# Mutating a minibinder against a HEPN domain protein

The surface covered by this binder combined a largely uncharged stretch of helix with neighboring loops and several charged side chains, mostly arginines. It belonged to a HEPN domain-containing protein from the FCB group of bacteria. All structures and binding outcomes described here were computed, and none was measured.

Target sequence: MLVRQWISRAENDLLHVRNTLAAQEIPWDTICFHSQQAAEKYLKAVLVFYAQPVPRTHDLEHLLGMVGQWIPQIQAQREALRWLTTFAVASRYPVETVEVADEPQGRRSLDIAQAIRRDCRAYLMELEPTLFDQSTAPPASCPSSSA

Starting minibinder, 94 residues: SKKNAADIINERLRRDSKIILNVLYAAIVAAEADPDAEDTEEDLIKDAEHLLIRLKEQYGIEDDSPKGKIVQALYDAFAADPEAFYNATKELLQ

The predicted pose of the binder on its target:
């Protein structure tokens, strides 16, 4: 399922964040970047669930505009998602006068990503619980499943 | 012999404009360095806006402040025609 693949990749970004937070020296810009990526992939998973075009964009506010009709409570996060988007842009275009992210920015980035994760997962779980059911998923119906 | 208020204000505006211009130009310079990039001009203009959000946070510039309105006006002129904006402003970086 393509929706599951997007969710899995978003969870991998959050795994990167968790591992980075366990390090002795924490690169907070890396935390911001992967938090942005996790939020982006969760919003894209909702688009895929509705068979919508998935734009090639890092702009979370744009993705929110496409998704917000289905998950209206995330529209309150519009300014937070606009802010979080900036860290994906900053990682692509280093500018001498723009400072690297700090700890408060990293922690806020993660909080935003986890709020988006929570809302997207709750919504998708209500509509299609099998997206998150790893232990009870039926075996693939194919000739090689037993061979 | 002493600088008047207008001279001090003009020097600060020139300095602040250079910082803003460097941010606005960054996305264009990056796109020109990679001719195989698939980014559209619209994508690059949006990226410049996002970089300005980082800059405003760093310097404590509120959107509804006089400095914030100046940043917005410069961005709007840039977004309307980036090449014309660059040509009109490049001497400020000299």
């Amino acid at each position: 399922m393509l929706v599951r693949q997007w969710i899995s990749r978003a969870e991998n970004d959050l795994l990167h964040v968790r591992n980075t937070l366990a390090a002795q020296e924490i690169p907070w810009d890396t935390i911001c970047f992967h938090s942005q990526q996790a939020a982006e992939k969760y919003l894209k998973a909702v688009l895929v669930f509705y068979a919508q075009p998935v734009p090639r964009t890092h702009d979370l506010e744009h993705l929110l505009g496409m998704v917000g009709q289905w998950i209206p409570q995330i529209q309150a996060q519009r300014e937070a998602l606009r802010w979080l988007t900036t860290f994906a842009v900053a990682s692509r275009y280093p500018v001498e006068t723009v400072e690297v992210a700090d700890e408060p920015q990293g922690r806020r980035s993660l909080d935003i990503a986890q709020a988006i994760r929570r809302d997207c997962r709750a919504y998708l779980m209500e509509l299609e619980p099998t997206l998150f059911d790893q232990s009870t998923a039926p075996p693939a119906s194919c000739p090689s499943s037993s061979a | 012999s002493k600088k008047n208020a207008a001279d001090i204000i003009n020097e600060r505006l020139r300095r602040d404009s250079k910082i803003i211009l460097n941010v606005l130009y960054a996305a264009i310079v990056a796109a020109e360095a990679d001719p195989d990039a698939e980014d559209t001009e619209e994508d690059l203009i949006k990226d410049a806006e996002h970089l300005l959000i980082r800059l405003k946070e760093q310097y404590g510039i509120e959107d509804d402040s006089p400095k914030g309105k100046i940043v917005q006006a410069l961005y709007d002129a840039f977004a309307a025609d980036p090449e014309a904006f660059y040509n009109a402003t490049k001497e400020l970086l000299q």

The binder's second helix supplied most of the starting interface, lying against the target from Arg82 to Tyr93 and reaching the loop around Thr97 to Glu99. In the binder loop before that helix, Glu38 and Asp39 formed salt bridges with target Arg56 and Arg92, respectively. Each step mutated the parent sequence, meaning the best design up to that point, and was judged against it.

## Step 1: E57D

With E57D in place, the binder was predicted to bind far worse, and the mutation was dropped. Binder Glu57, on the second helix, had both hydrogen bonded to target Trp83 and rested against it. Aspartate keeps the charge but is one methylene shorter, and it yielded no reliable model of the complex. Reach therefore seemed to matter here.

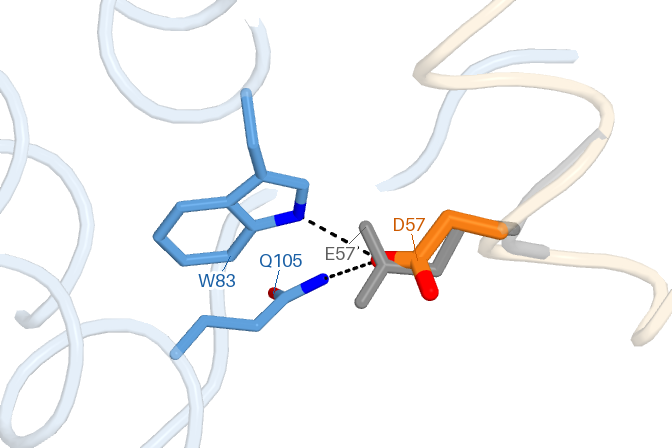
E57D, with the old side chain in gray, the new one in orange, and target Trp83 and Gln105 in blue. Throughout, dashed lines are the polar contacts of just the one model drawn; a bond that most other predictions lack is treated as absent in the text.

## Step 2: R54K

Taken alone, R54K was expected to bind much less tightly than the parent sequence and was set aside. Binder Arg54, also on the second helix, had lain against target Thr86 and Phe87, whereas the lysine variant could not be placed with confidence. Positive charge was apparently not enough, perhaps because lysine lacks arginine's broad, flat guanidinium group.

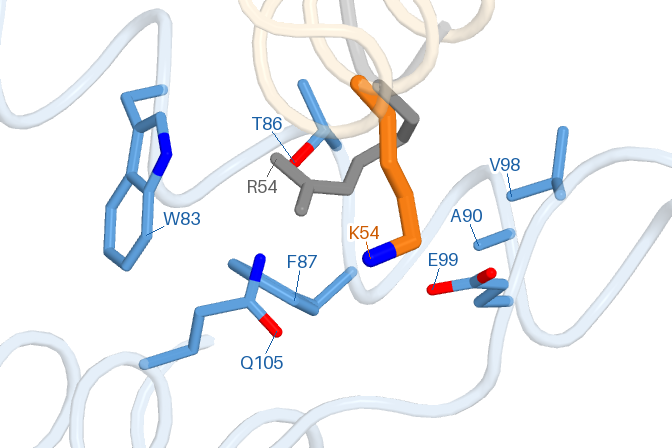
R54K among target residues including Trp83, Thr86, Phe87 and Glu99.

## Step 3: D39E

Engineering D39E into the binder gave the target a tighter predicted partner, which became the parent sequence. This loop position formed a salt bridge with target Arg92 both before and after, so the contacts alone did not explain the gain. The longer glutamate may have reached the arginine with less strain.

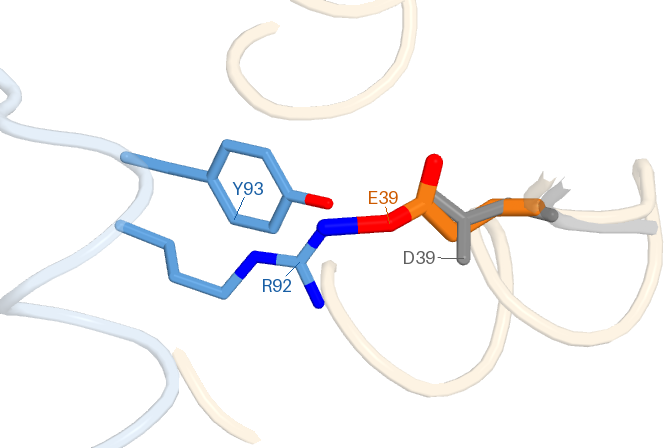
D39E beside target Arg92 and Tyr93.

## Step 4: E39Y+R54W

With E39Y+R54W installed, the design was modelled as a far inferior binder, and neither mutation was kept. Tyrosine removed the loop charge that had paired with target Arg92. Tryptophan put a rigid ring system in place of binder Arg54, which in the parent hydrogen bonded to target Thr86 as well as touching Thr86 and Phe87. No dependable complex emerged, and the damage could not be assigned to either mutation.

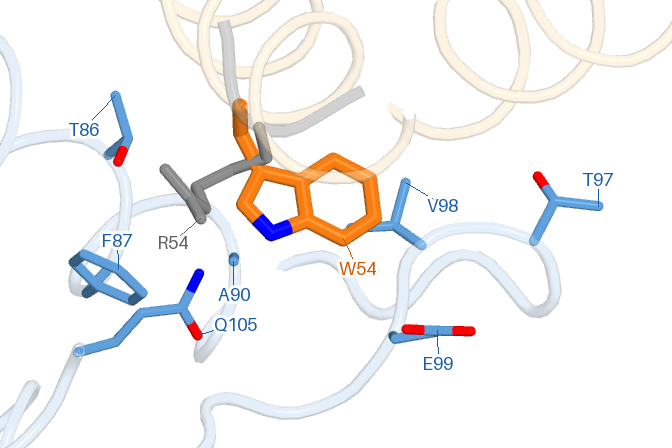
R54W, with the variant laid onto the earlier pose, near target Thr86, Phe87, Ala90 and Val98.

## Step 5: A73E

The computed effect of A73E on binding was strongly unfavorable, so alanine stayed. Neither side chain at this third-helix position made lasting contact with the target. Elsewhere, binder Asp47 even gained a salt bridge with target Arg92, and binder Arg54 a hydrogen bond to the backbone of target Glu99. These contacts did not account for the loss, though the larger, charged residue might have disturbed the binder's own packing.

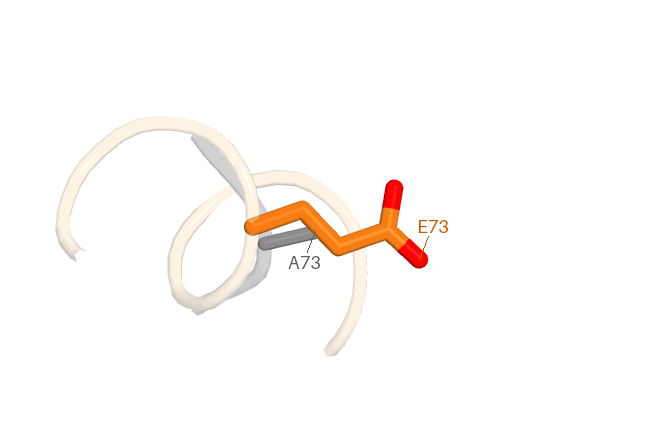
A73E, with no target residue close enough to draw.

## Step 6: L51F

The binder received L51F, and the predicted outcome was a steep decline in binding. Leu51, on the second helix, had nestled against target Val89 and Ala90. Phenylalanine is also hydrophobic, but it left the binding arrangement uncertain, suggesting that its ring fitted poorly against these small side chains. Leucine was retained.

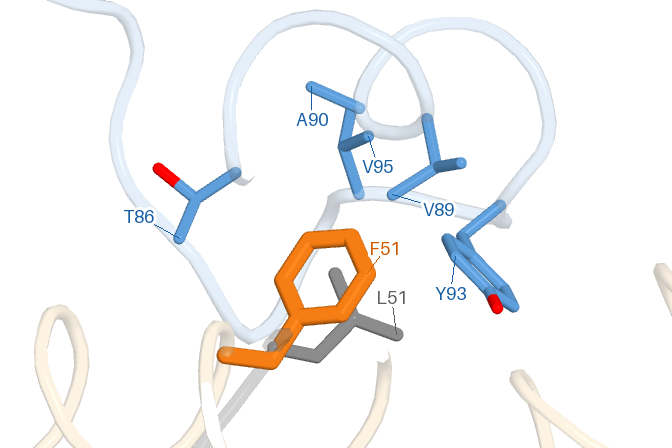
L51F facing target Thr86, Val89, Ala90, Tyr93 and Val95.

## Step 7: A26G+D47K

Carrying A26G+D47K, the binder bound far worse in the prediction, and the pair was discarded. Binder Ala26, on the first helix, had only grazed target Val95, while Asp47, on the second, had leaned on target Val89 and Tyr93 and hydrogen bonded to the latter.

The variant docked differently, with Gly26 brushing target Gln52, Gln69 and Trp70, and Lys47 holding no stable contact. Reversing a charge near target Arg92 could have been responsible, but so could a helix loosened by glycine.

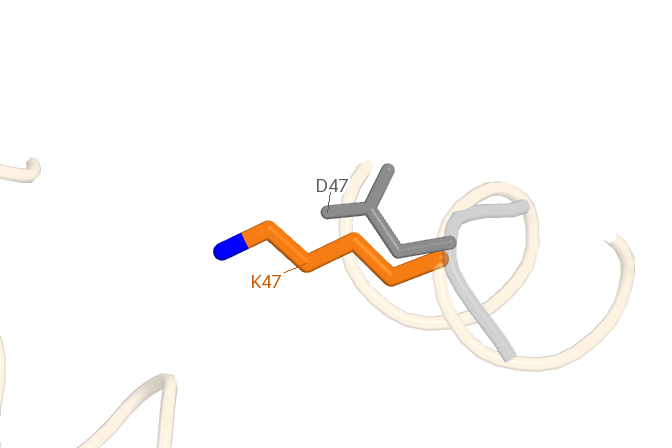
D47K, with the old binder laid onto the new pose and no target residue near enough to show.

## Step 8: L51K

On its own, L51K was expected to hold the target much more weakly than the parent sequence did, and it was not kept. Where binder Leu51 had met target Val89 and Ala90, lysine gave no trustworthy placement. A likely reason was the cost of removing a charged group from water and setting it against nonpolar side chains.

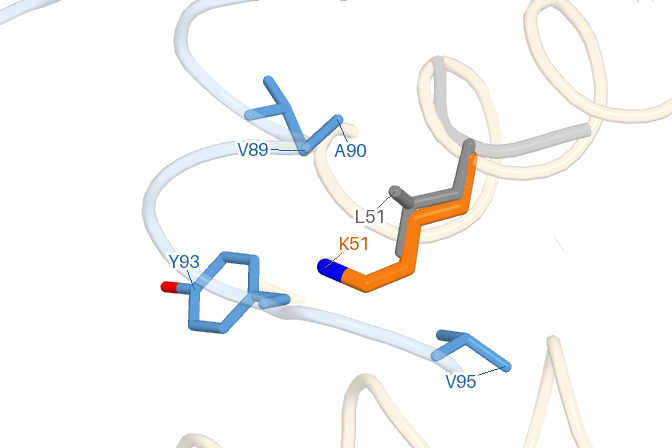
L51K, superimposed on the earlier pose, with target Val89, Ala90, Tyr93 and Val95.

## Step 9: D47L

Building in D47L made the binder a far looser partner in the model, so aspartate remained. Leucine might in principle have preserved the packing of binder Asp47 against target Val89 and Tyr93, but no convincing complex formed. The position appeared to prefer a small, acidic side chain despite those hydrophobic neighbors.

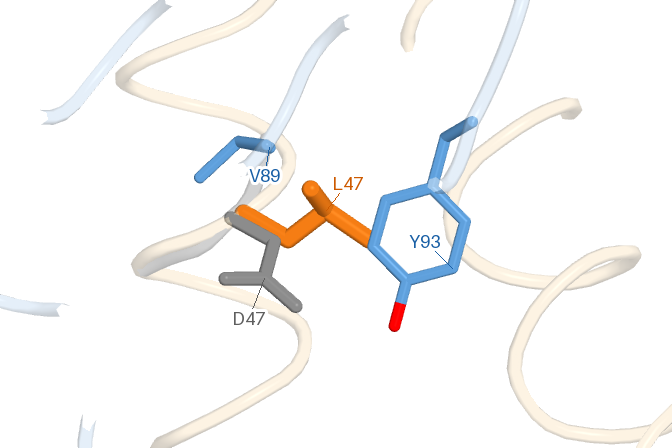
D47L, overlaid on the earlier pose, next to target Val89 and Tyr93.

## Step 10: R54N

With R54N installed, the design was predicted to be a much poorer binder and was rejected. Asparagine can donate hydrogen bonds, as binder Arg54 had to target Thr86, yet the variant had no well-defined position on the target. The neutral side chain was probably too short to reproduce the contacts with target Thr86 and Phe87.

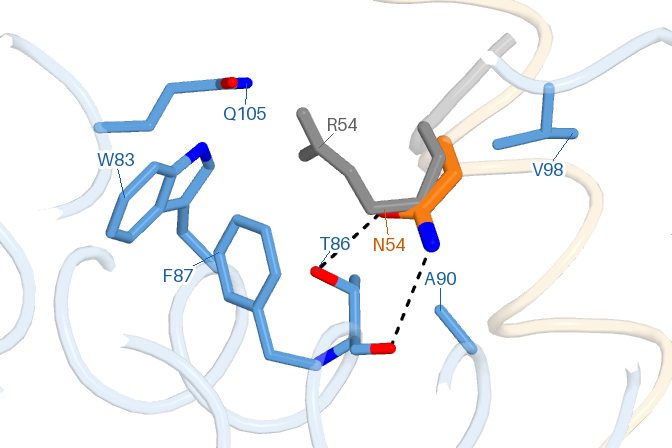
R54N with nearby target residues including Trp83, Thr86 and Phe87.

## Step 11: R54V

The modelled effect of R54V was also highly unfavorable, leaving the parent sequence unchanged. Valine's side chain could not replace the hydrogen bond to target Thr86, and the complex was again unresolved. Together with the lysine and asparagine results, this suggested that binder position 54 relied on arginine's combination of length, shape and hydrogen bonding.

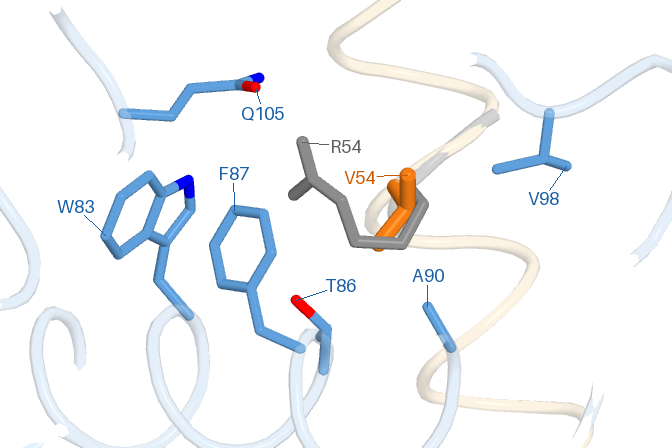
R54V, placed on the earlier pose, near target Thr86, Phe87, Ala90 and Val98.

## Step 12: D43E

The mutation D43E was made, and the computed outcome was an improvement that was carried forward. Binder Asp43, early in the second helix, had made no persistent contact, whereas Glu43 lightly touched target Arg56. In addition, binder Asp47 gained a hydrogen bond to target His58, and binder His50 came to rest against target Asp59. The longer acid may have brought its charge closer to the arginine and helped the helix settle.

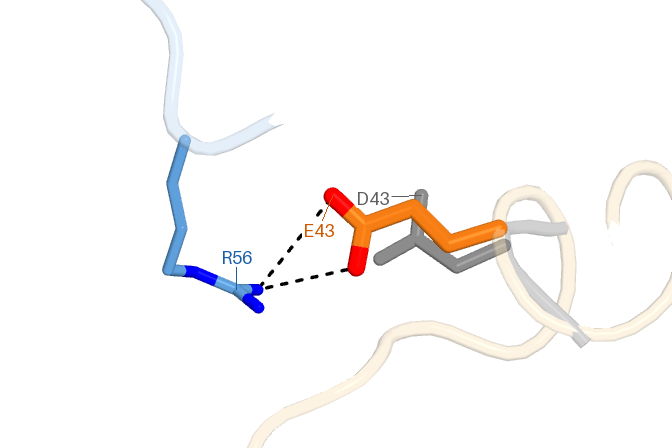
D43E and target Arg56.

## Step 13: D36E+H50F

With D36E+H50F in place, the binder was predicted to bind better, and both mutations entered the parent sequence. Binder loop position 36 had no steady hold on the target before or after. On the second helix, Phe50 covered the same target residues as histidine had: Asp59, Thr85, Thr86 and Val89. A more hydrophobic ring plausibly suited the valine and the threonine methyl groups, although neither mutation was tested alone.

The gain came even though binder Lys46 now sat near the like-charged target Arg82 and binder Asp47 lost its hydrogen bond to target Tyr93. That bond was therefore unlikely to be the whole reason aspartate was favored.

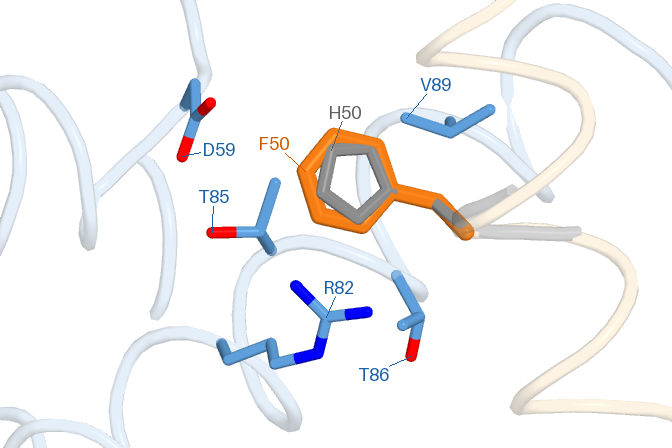
H50F against target Asp59, Arg82, Thr85, Thr86 and Val89.

## Step 14: A77E+N87E

The A77E+N87E variant was expected to bind about as tightly as the parent sequence and was not adopted. These positions, on the binder's third and fourth helices, made no sustained target contact in either form. The salt bridge from binder Glu38 to target Arg56 disappeared without evident cost, hinting that it was dispensable in this setting.

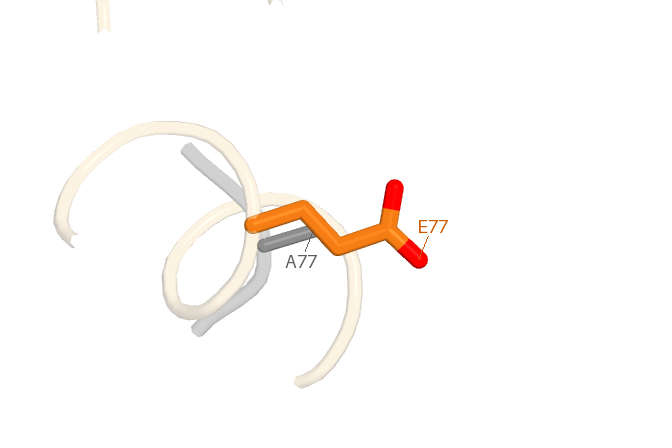
A77E, with no target residue within drawing distance.

## Step 15: E49D

Introducing E49D left the target with an essentially unchanged partner in the prediction, so glutamate stayed. Either acid at this second-helix position formed a salt bridge with target Arg82, whose flexible side chain may have absorbed the difference in length. Binder Lys46 was no longer close to that arginine, but this brought no clear benefit.

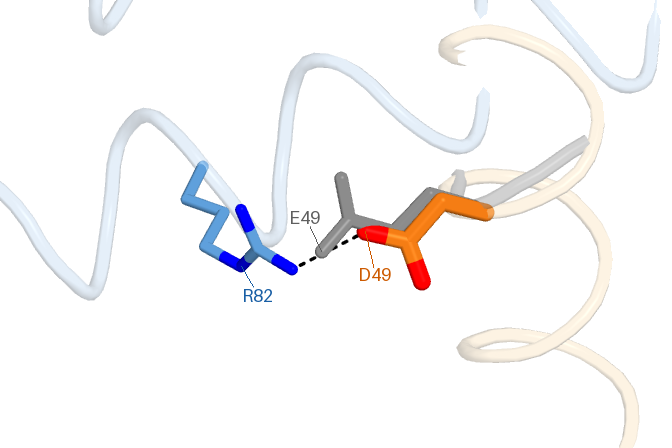
E49D beside target Arg82.

## Step 16: D34N

With D34N installed, the design was modelled as a roughly equivalent binder, and the parent sequence stood. Neither aspartate nor asparagine at this binder loop position engaged the target consistently, which probably explained why removing the charge mattered little.

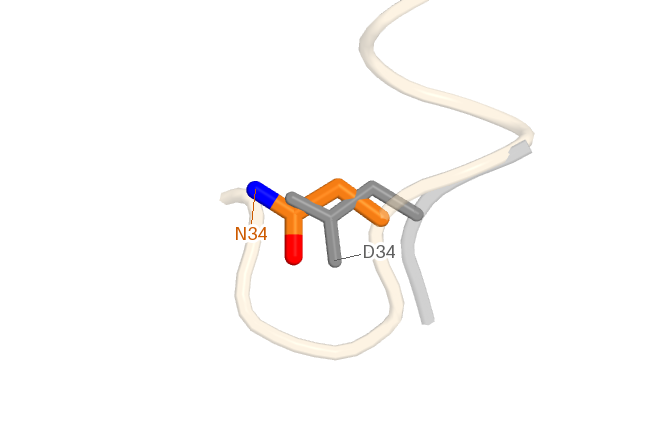
D34N, with no target residue close enough to appear.

## Step 17: N87E+E91G

The predicted effect of N87E+E91G on binding was about neutral, and the pair was left out. Both positions lay on the binder's fourth helix and lacked stable target contacts before and after. Even glycine, which tends to weaken helices, seemed tolerated in this combination.

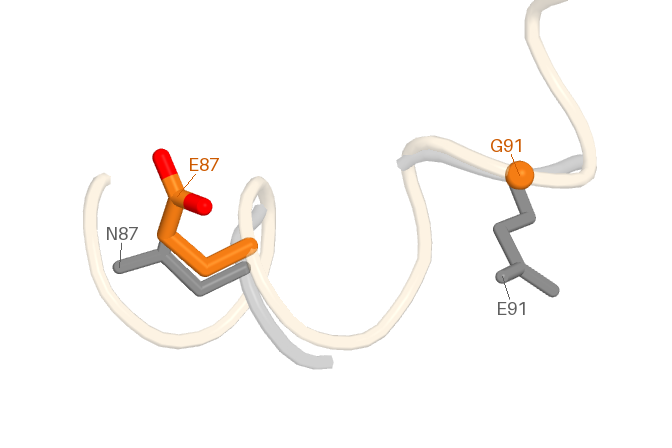
N87E+E91G, with no target residue near enough to include.

## The resulting design

The best design carried D36E+D39E+D43E+H50F. It was predicted to bind far better than the starting minibinder, and its interface was modelled with confidence.

Final sequence: SKKNAADIINERLRRDSKIILNVLYAAIVAAEADPEAEETEEELIKDAEFLLIRLKEQYGIEDDSPKGKIVQALYDAFAADPEAFYNATKELLQ

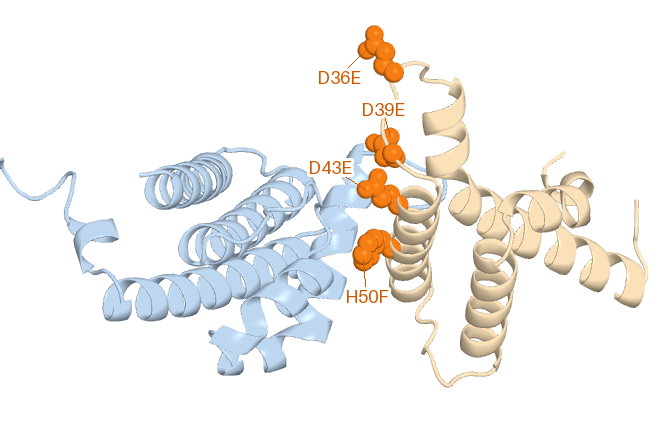
The final complex, with the target in pale blue, the binder in pale orange, and the side chains of D36E+D39E+D43E+H50F as orange spheres.

## What this target wants from a binder

The predictions favored a binder helix laid along target Arg82 to Tyr93, with closely specified side chains. These were a small acid, Asp47, against target Val89 and Tyr93; an aliphatic Leu51 against target Val89 and Ala90; Arg54 across target Thr86 and Phe87; and Glu57, long enough to reach target Trp83. Phe50 over target Thr85, Thr86 and Val89 was favored too, though only tested together with Glu36.

Other contacts in the best model went untested. Binder Ile53 met target Arg82 and Thr86, and binder Gln58 hydrogen bonded to the target backbone at Thr97 and Glu99. From the binder's first helix, Ile19 touched target Thr97, while Ala27 and Ala30 touched target Tyr93.

Around this center, the predictions favored acids facing the target's arginines: glutamate at binder position 39 for Arg92, glutamate at 43 for Arg56, and either acid at 49 for Arg82. They argued against shortening binder Glu57, replacing Arg54 even with lysine, putting phenylalanine or lysine at 51, or giving up the acid at 47. Variants that changed only positions out of contact both before and after offered no predicted gain, and A73E showed that such a mutation could still be costly.